# Reshaping a nanobody against a sigma factor domain protein

The target was an RNA polymerase sigma factor 70 region 4 type 2 domain-containing protein from *Novosphingobium*.

Target sequence: MSRQPSRRALLRAERRGLSRMTPFQREVFLTLRIETVSYAELARHHGVGVGEIETAFTQALLILMRCVREREPWWRRLWPW

Starting nanobody, numbered sequentially: QVQLQESGGGLVQAGGSLRLSCAGSGRLSSFPLIAWFRQAPGKEREFVSSILRKGSSTVYRDSVKGRFTIARDNAANAVYLQMNSLKPEDTAVYYCAAVDQRPMRFYWGQGTQVTVSS

Predicted complex (target, then binder):
Amino acid sequence: MSRQPSRRALLRAERRGLSRMTPFQREVFLTLRIETVSYAELARHHGVGVGEIETAFTQALLILMRCVREREPWWRRLWPW
Amino acid sequence: QVQLQESGGGLVQAGGSLRLSCAGSGRLSSFPLIAWFRQAPGKEREFVSSILRKGSSTVYRDSVKGRFTIARDNAANAVYLQMNSLKPEDTAVYYCAAVDQRPMRFYWGQGTQVTVSS
């Protein structure tokens, strides 16, 4: 049983996760990843409550966790070397 | 880099309570998200509850809402899952997970067994 995914597998899982997020979840996730903004600032920017930002961020992270755990076709782990 | 260790599992009768703890070798408060998952024999690991580093936002699987409470104690460097009104279907190995986003990394504990007898 594989113990840890490679950096490349993690990047592939991240791309899958981003594609599965709603546009709002994705924007919240990417903004909080790149910028040092508070949840309150982001909520004001989007015209929503802070709880909506927190929920979106949580759901985005949970989507990524599920994507990382998904099985990939075996040939993807061996290719390209 | 970070090792997580769950504790507090055991055998309990239906209707009983248990409190699970998650401790880390590094600061748990540095992770955007700490979560509990569980896995029953023959089933996939499923989400139970999560708590954000900033704010007090918590999320629960529908089937545990009102019965389970996740909390963090930064002074103790721990995250807890208080499980009340336990049912036999809550029987599983419970895992603590920590999620980092810079870079994207996921850490899992070894798990703690919870068994609820009817």
């Amino acid at each position: 049983m594989s113990r840890q995914p490679s950096r490349r597998a993690l990047l592939r899982a991240e791309r899958r996760g981003l594609s599965r997020m709603t546009p709002f979840q994705r924007e919240v996730f990417l903004t909080l990843r790149i910028e040092t903004v508070s949840y309150a600032e982001l909520a004001r920017h989007h015209g929503v409550g802070v709880g909506e930002i927190e929920t979106a961020f949580t759901q985005a992270l949970l989507i990524l966790m599920r994507c990382v755990r998904e099985r990939e076709p075996w040939w993807r782990r061996l290719w390209p070397w | 880099q970070v090792q997580l260790q769950e504790s507090g599992g055991g055998l309990v009768q239906a209707g009983g309570s248990l409190r699970l703890s998650c401790a880390g070798s590094g600061r748990l408060s540095s992770f955007p998200l700490i979560a509990w998952f569980r896995q029953a024999p023959g089933k996939e690991r499923e989400f139970v509850s999560s708590i954000l580093r900033k704010g007090s936002s918590t999320v629960y699987r529908d089937s545990v809402k009102g019965r389970f409470t996740i909390a963090r104690d930064n002074a103790a460097n721990a995250v807890y899952l208080q499980m009340n009104s336990l049912k036999p279907e809550d029987t599983a190995v419970y895992y603590c997970a920590a999620v980092d986003q810079r870079p994207m990394r996921f850490y899992w504990g070894q798990g703690t067994q919870v068994t609820v007898s009817s």

All structures and binding changes here were predicted by a computer model, not measured.

## 1. P32→T

The binder's P32, in CDR1, rested against target F57. With threonine there, the modelled interaction got much stronger, and this design became the parent. T32 kept that contact, while binder L33 gained target T58 and binder M104 gained target L10. Removing proline's rigid ring may have let the loops settle.

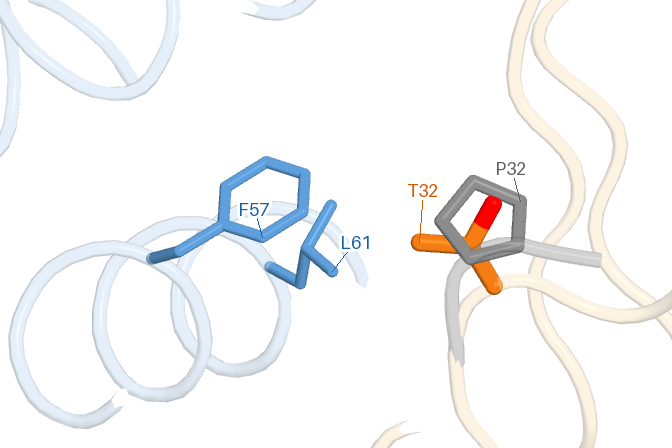
P32→T beside target F57 and L61, with the old side chain gray, the new one orange and target residues blue. Throughout, dashed lines are the polar contacts of just the one model drawn; some don't hold up in repeat predictions, and the text doesn't count them.

## 2. L33→Y, M104→P, Y107→R

Binder L33 touched target T58 and L61, M104 met target L10 and F29, and Y107 grazed target S2 and Q4. The variant was predicted to bind far worse. It had no reliable placement, so contacts cannot explain the loss.

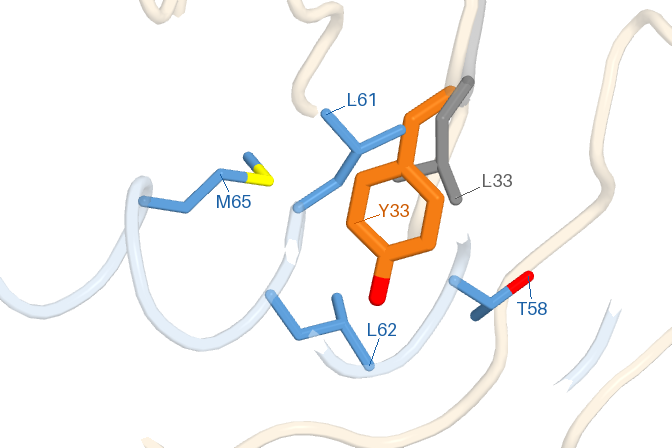
L33→Y, overlaid on the parent's pose near target T58, L61 and L62.

## 3. L33→S, A97→Q, R102→F

Along with L33, this step changed A97, which brushed target M65, and R102, which hydrogen-bonded to the target backbone at L32, R33 and E35. Predicted binding fell sharply. In a shifted pose, S33 and Q97 made only faint contact, and F102 leaned on target R33. Phenylalanine's side chain cannot donate arginine's hydrogen bonds, which probably contributed.

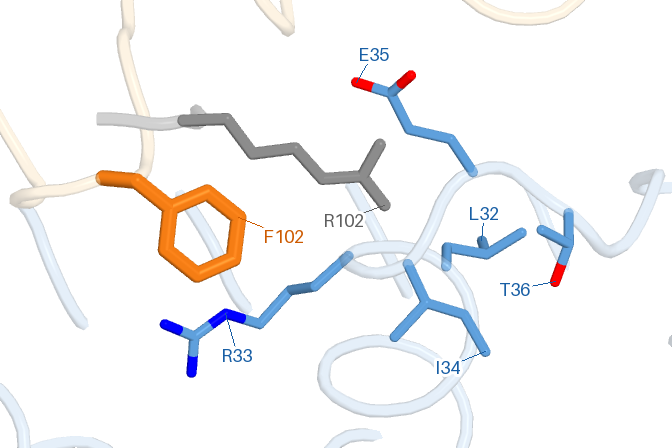
R102→F near target L32, R33 and E35.

## 4. G55→L, S57→F, Y107→R

Binder G55 skimmed target Y39 and E54, S57 lay against that same E54, and Y107 sat by the target's N-terminus. The modelled interaction got weaker. F57 added target T55 and R107 hydrogen-bonded to target Q4, but the contacts gained in step 1 disappeared. Extra bulk in CDR2 may have disturbed the fit.

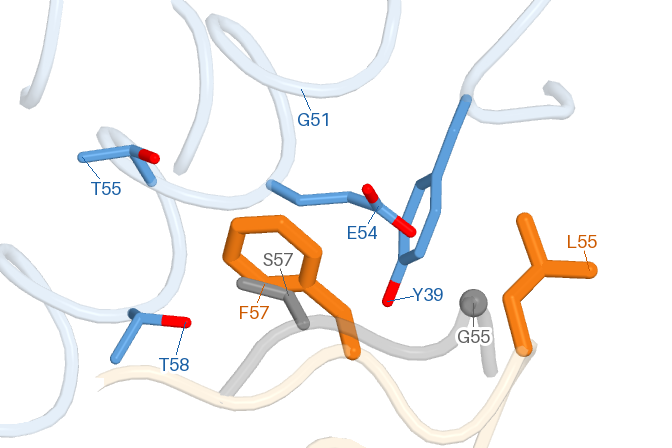
S57→F and G55→L near target Y39, E54 and T55.

## 5. S50→P, R102→G, R105→I

Binder S50 lightly touched target T58 and L62, R102 held the target's backbone, and R105 met target Q4. By the model, binding became much less likely. The pose moved, separating binder V59 from target T58 and V99 from target M65. Proline and glycine may have altered the binder's backbone shape.

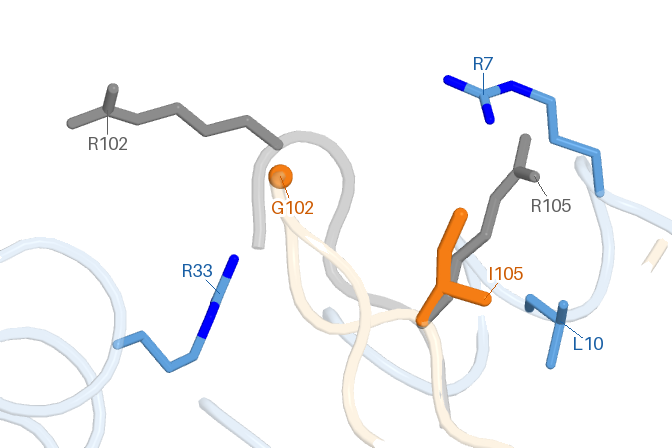
R102→G and R105→I near target R7, L10 and R33, with the parent overlaid on the new pose.

## 6. L52→W, S56→D, Y107→E

Binder L52 sat against target E54 and F57, whereas S56 had no lasting contact and Y107 very little. Predicted binding was far worse, and no dependable pose emerged. Tryptophan may have been too large, or the new aspartate repelled by target E54.

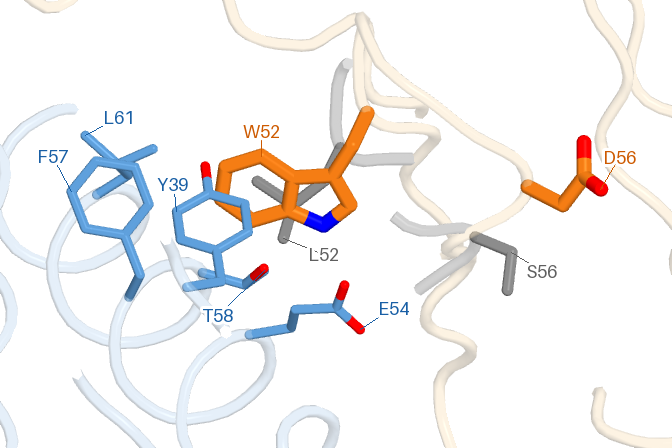
L52→W and S56→D near target Y39, E54 and F57.

## 7. V99→K, R105→K, Y107→H

In CDR3, V99 contacted target M65, while R105 and Y107 lay by target Q4. The modelled interaction weakened greatly, leaving the binder's position uncertain. One plausible cause was burying lysine's charge against a nonpolar surface at position 99.

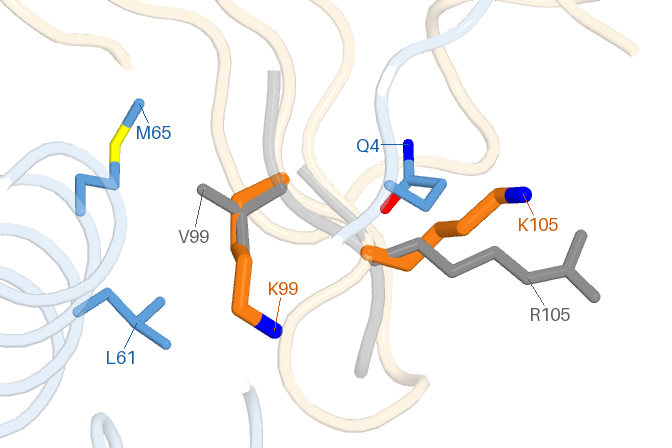
V99→K and R105→K, overlaid on the parent's pose near target Q4, L61 and M65.

## 8. M104→L

The binder's M104 rested on target L10 and F29. Leucine left predicted binding essentially unchanged, and the parent stayed. L104 touched target L10, E14 and L64, apparently trading one hydrophobic fit for an equivalent one.

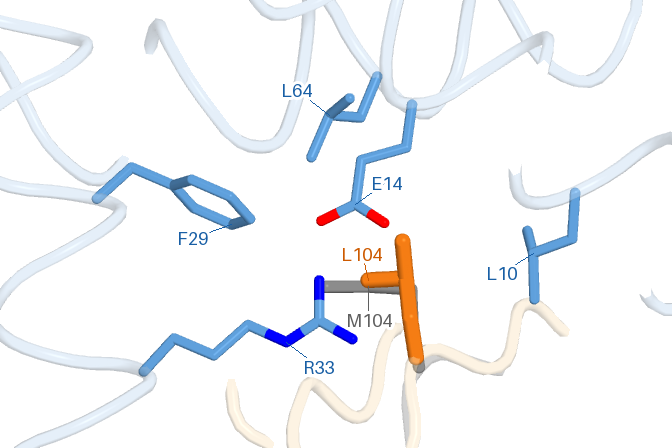
M104→L among target L10, E14, F29 and L64.

## 9. S57→I, F106→R, Y107→G

Besides the binder's S57 and Y107, this step replaced F106, which nestled among target L10, L64, M65 and V68. The model made this variant far less likely to bind and could not place it reliably. Arginine probably suited that oily patch poorly.

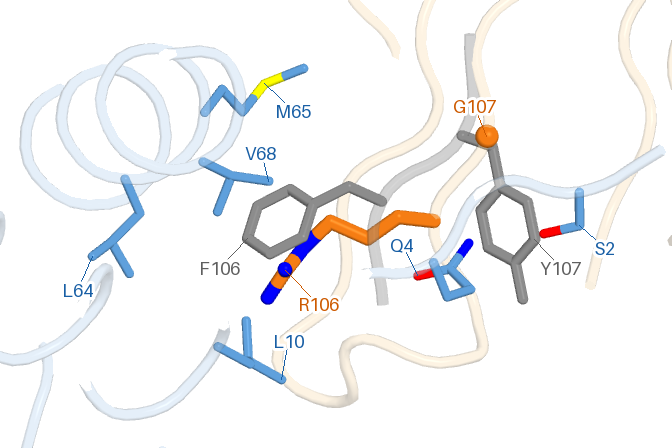
F106→R and Y107→G, overlaid on the parent's pose near target Q4, L64, M65 and V68.

## 10. S50→T, S57→I, Q101→S

Binder S50 grazed target T58 and L62, S57 met target E54, and Q101 lay on target F57. The result was a much weaker modelled interaction. T50 packed more closely, but S101 no longer reached F57, and binder V59 lost T58. Those losses may have outweighed the gain.

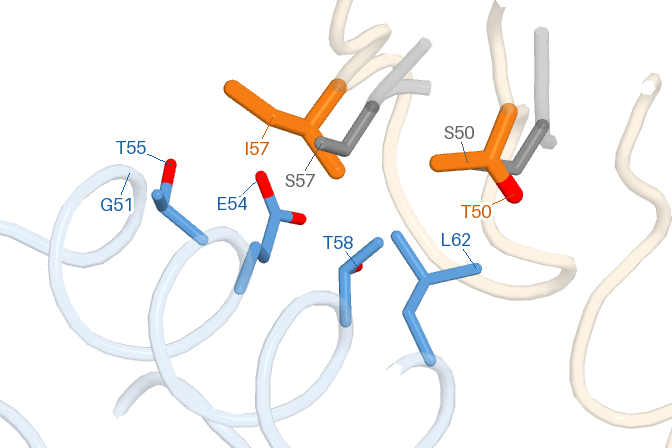
S57→I and S50→T near target E54, T58 and L62.

## 11. S57→A, M104→L, F106→V

Binder S57 touched target E54, while M104 and F106 covered the hydrophobic patch around target L10. This combination was predicted to bind better and became the parent. A57 kept E54, L104 met target L64, and V106 retained target M65, V68 and a backbone hydrogen bond to Q4. Since M104→L alone had been neutral, the smaller residues at 57 or 106 may have eased the fit.

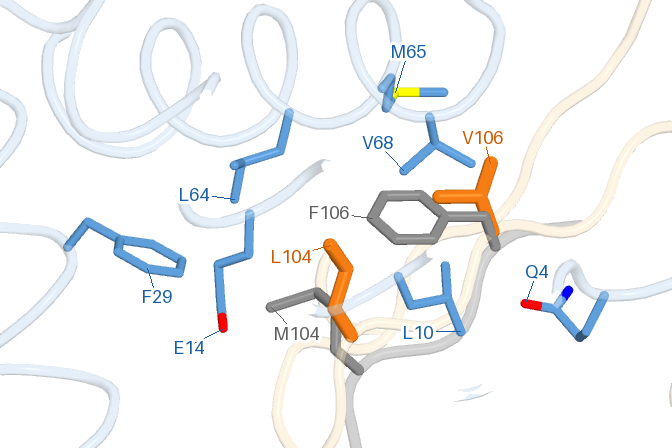
F106→V and M104→L near target L10, L64, M65 and V68.

## 12. K54→L, V59→A, V99→F

The binder's K54, V59 and V99 touched target Y39, T58 and M65, respectively. Predicted binding worsened. A59 scarcely reached T58, and although F99 spread across target L61, L64 and M65, binder L104 lost L64 and V106 lost M65. The ring seemingly displaced its neighbours.

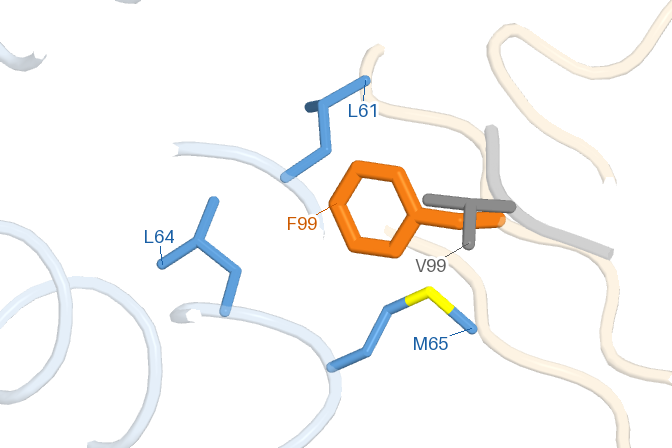
V99→F against target L61, L64 and M65.

## 13. S50→D, G55→Q, L104→I

Binder S50 and G55 brushed target T58 and E54, respectively, and L104 rested on target L64. The modelled interaction became far weaker, with no trustworthy pose to inspect. Burying a charge at position 50 could have been costly.

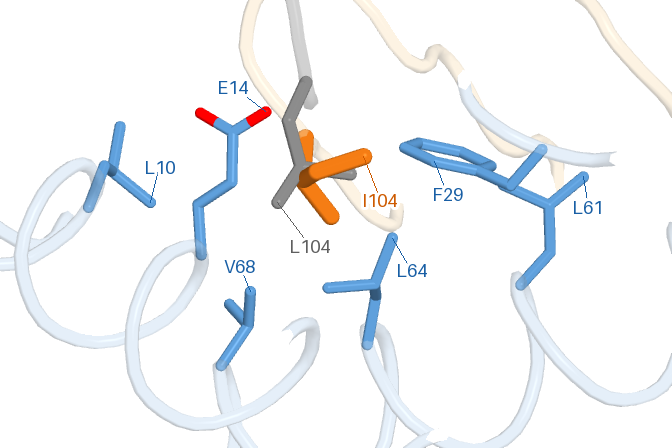
L104→I near target L10, F29 and L64.

## 14. L33→K, V106→I, Y107→R

Binder L33 contacted target L61, V106 met target M65 and V68, and Y107 lay on target Q4. Binding was much less likely, by the model, and the geometry was unresolved. Lysine beside the target's leucines was a plausible culprit.

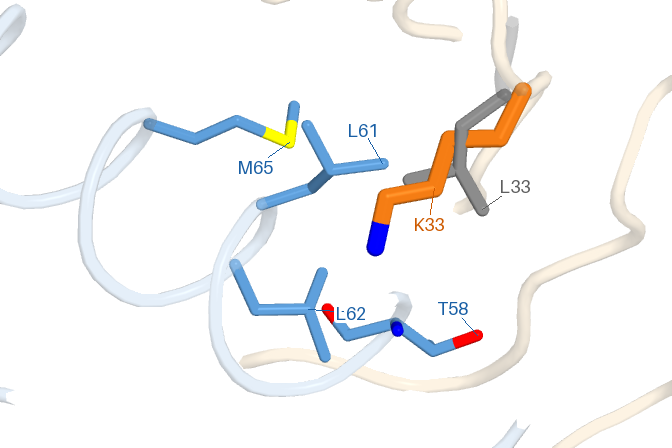
L33→K, overlaid on the parent's pose near target L61, L62 and M65.

## 15. V59→I, R102→K, R105→V

Binder V59 touched target T58, R102 hydrogen-bonded to the backbone of target R33, and R105 skimmed target Q4. Predicted binding improved, giving a new parent. I59 extended to target T55, while K102 and V105 preserved their predecessors' contacts. Isoleucine's extra reach may have helped, though it was not tested alone.

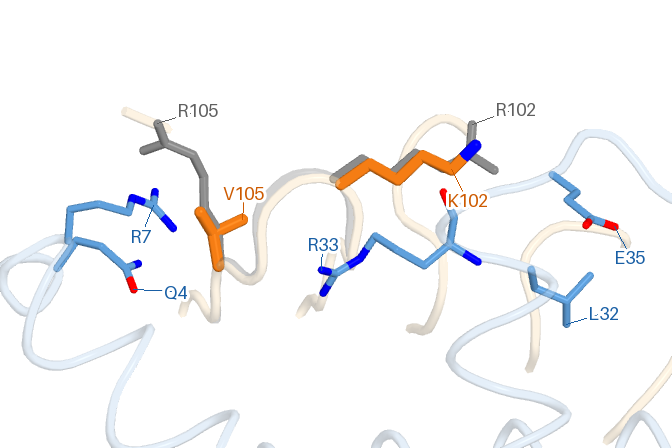
R102→K and R105→V near target Q4, L32 and R33.

## 16. R53→M, S56→R, V99→I

Neither R53 nor S56 in the binder had a stable contact, while V99 sat on target M65. The modelled interaction got stronger, and all three replacements were carried forward. M53 stayed clear, R56 formed a backbone hydrogen bond to target E54, and I99 added target L61. CDR1 also packed more extensively. Fuller packing and a positive charge near E54 could both have contributed.

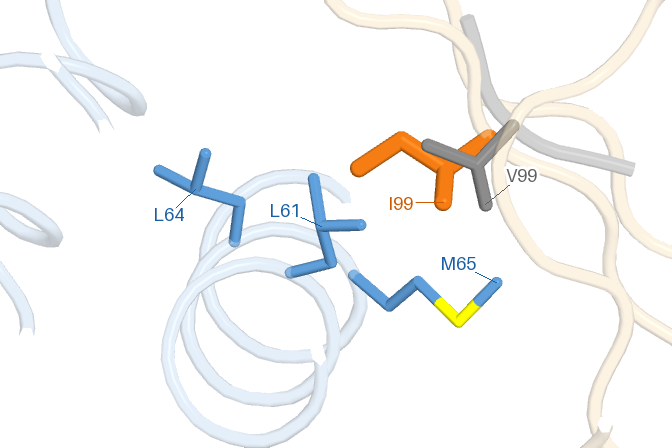
V99→I beside target L61, L64 and M65.

## 17. Y107→A

The binder's Y107 leaned on target Q4. Alanine made little difference to predicted binding, so the parent was retained. A107 lost the contact, but binder Q1 moved against Q4, suggesting that the ring was dispensable.

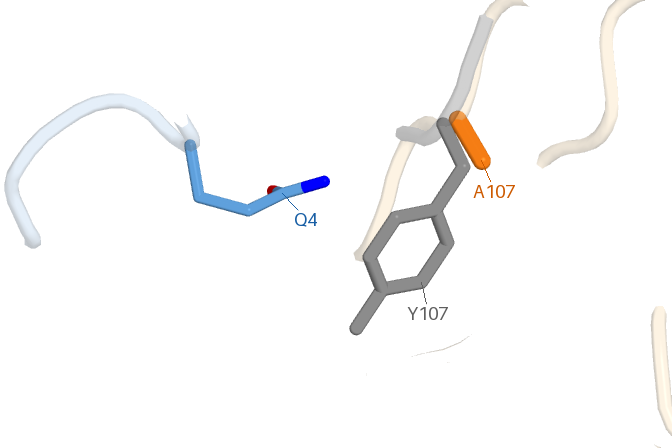
Y107→A beside target Q4.

## 18. I59→Y, I99→P, V106→I

Binder I59 touched target T55 and T58, I99 met target L61 and M65, and V106 met target M65 and V68. The variant was predicted to bind worse. I106 added target R69, but Y59 exchanged the threonines for target L62, and P99 lost L61. The fit along the target helix had probably loosened.

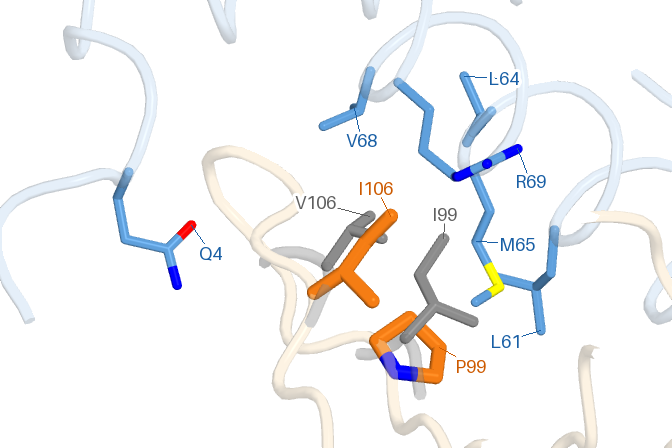
V106→I and I99→P near target L61, M65, V68 and R69.

## What this target wants

The best design came from step 16 and was predicted to bind far better than the start. It combined the replacements from steps 1, 11, 15 and 16.

Final sequence: QVQLQESGGGLVQAGGSLRLSCAGSGRLSSFTLIAWFRQAPGKEREFVSSILMKGRATIYRDSVKGRFTIARDNAANAVYLQMNSLKPEDTAVYYCAAIDQKPLVVYWGQGTQVTVSS

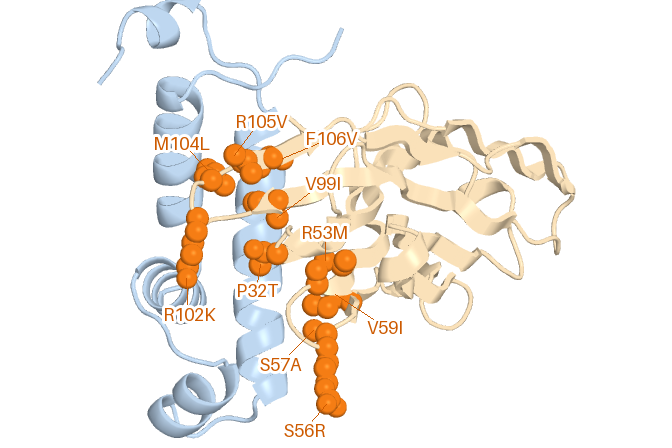
The final complex, with the target pale blue, the binder pale orange and changed side chains as orange spheres.

The predictions favor covering the target's helical face from F57 to V68 with medium-sized aliphatic side chains: binder L33, L52, I59, I99 and V106, supported by framework aromatics F37, F47 and W108. Threonine at binder position 32 was the only replacement to improve predicted binding on its own.

Around that core, they favor a small residue at binder position 57, beside target E54, and long polar side chains near target L32 and R33: glutamine at 101 and lysine or arginine at 102. Position 104 accepted methionine or leucine, and 107 did not need its ring.

Designs fared worse in the model with charges at binder positions 33, 50, 99 or 106, aromatic rings at 33, 52, 57, 59 or 99, or new prolines. Those replacements always came with others, so each is a warning rather than an isolated cause.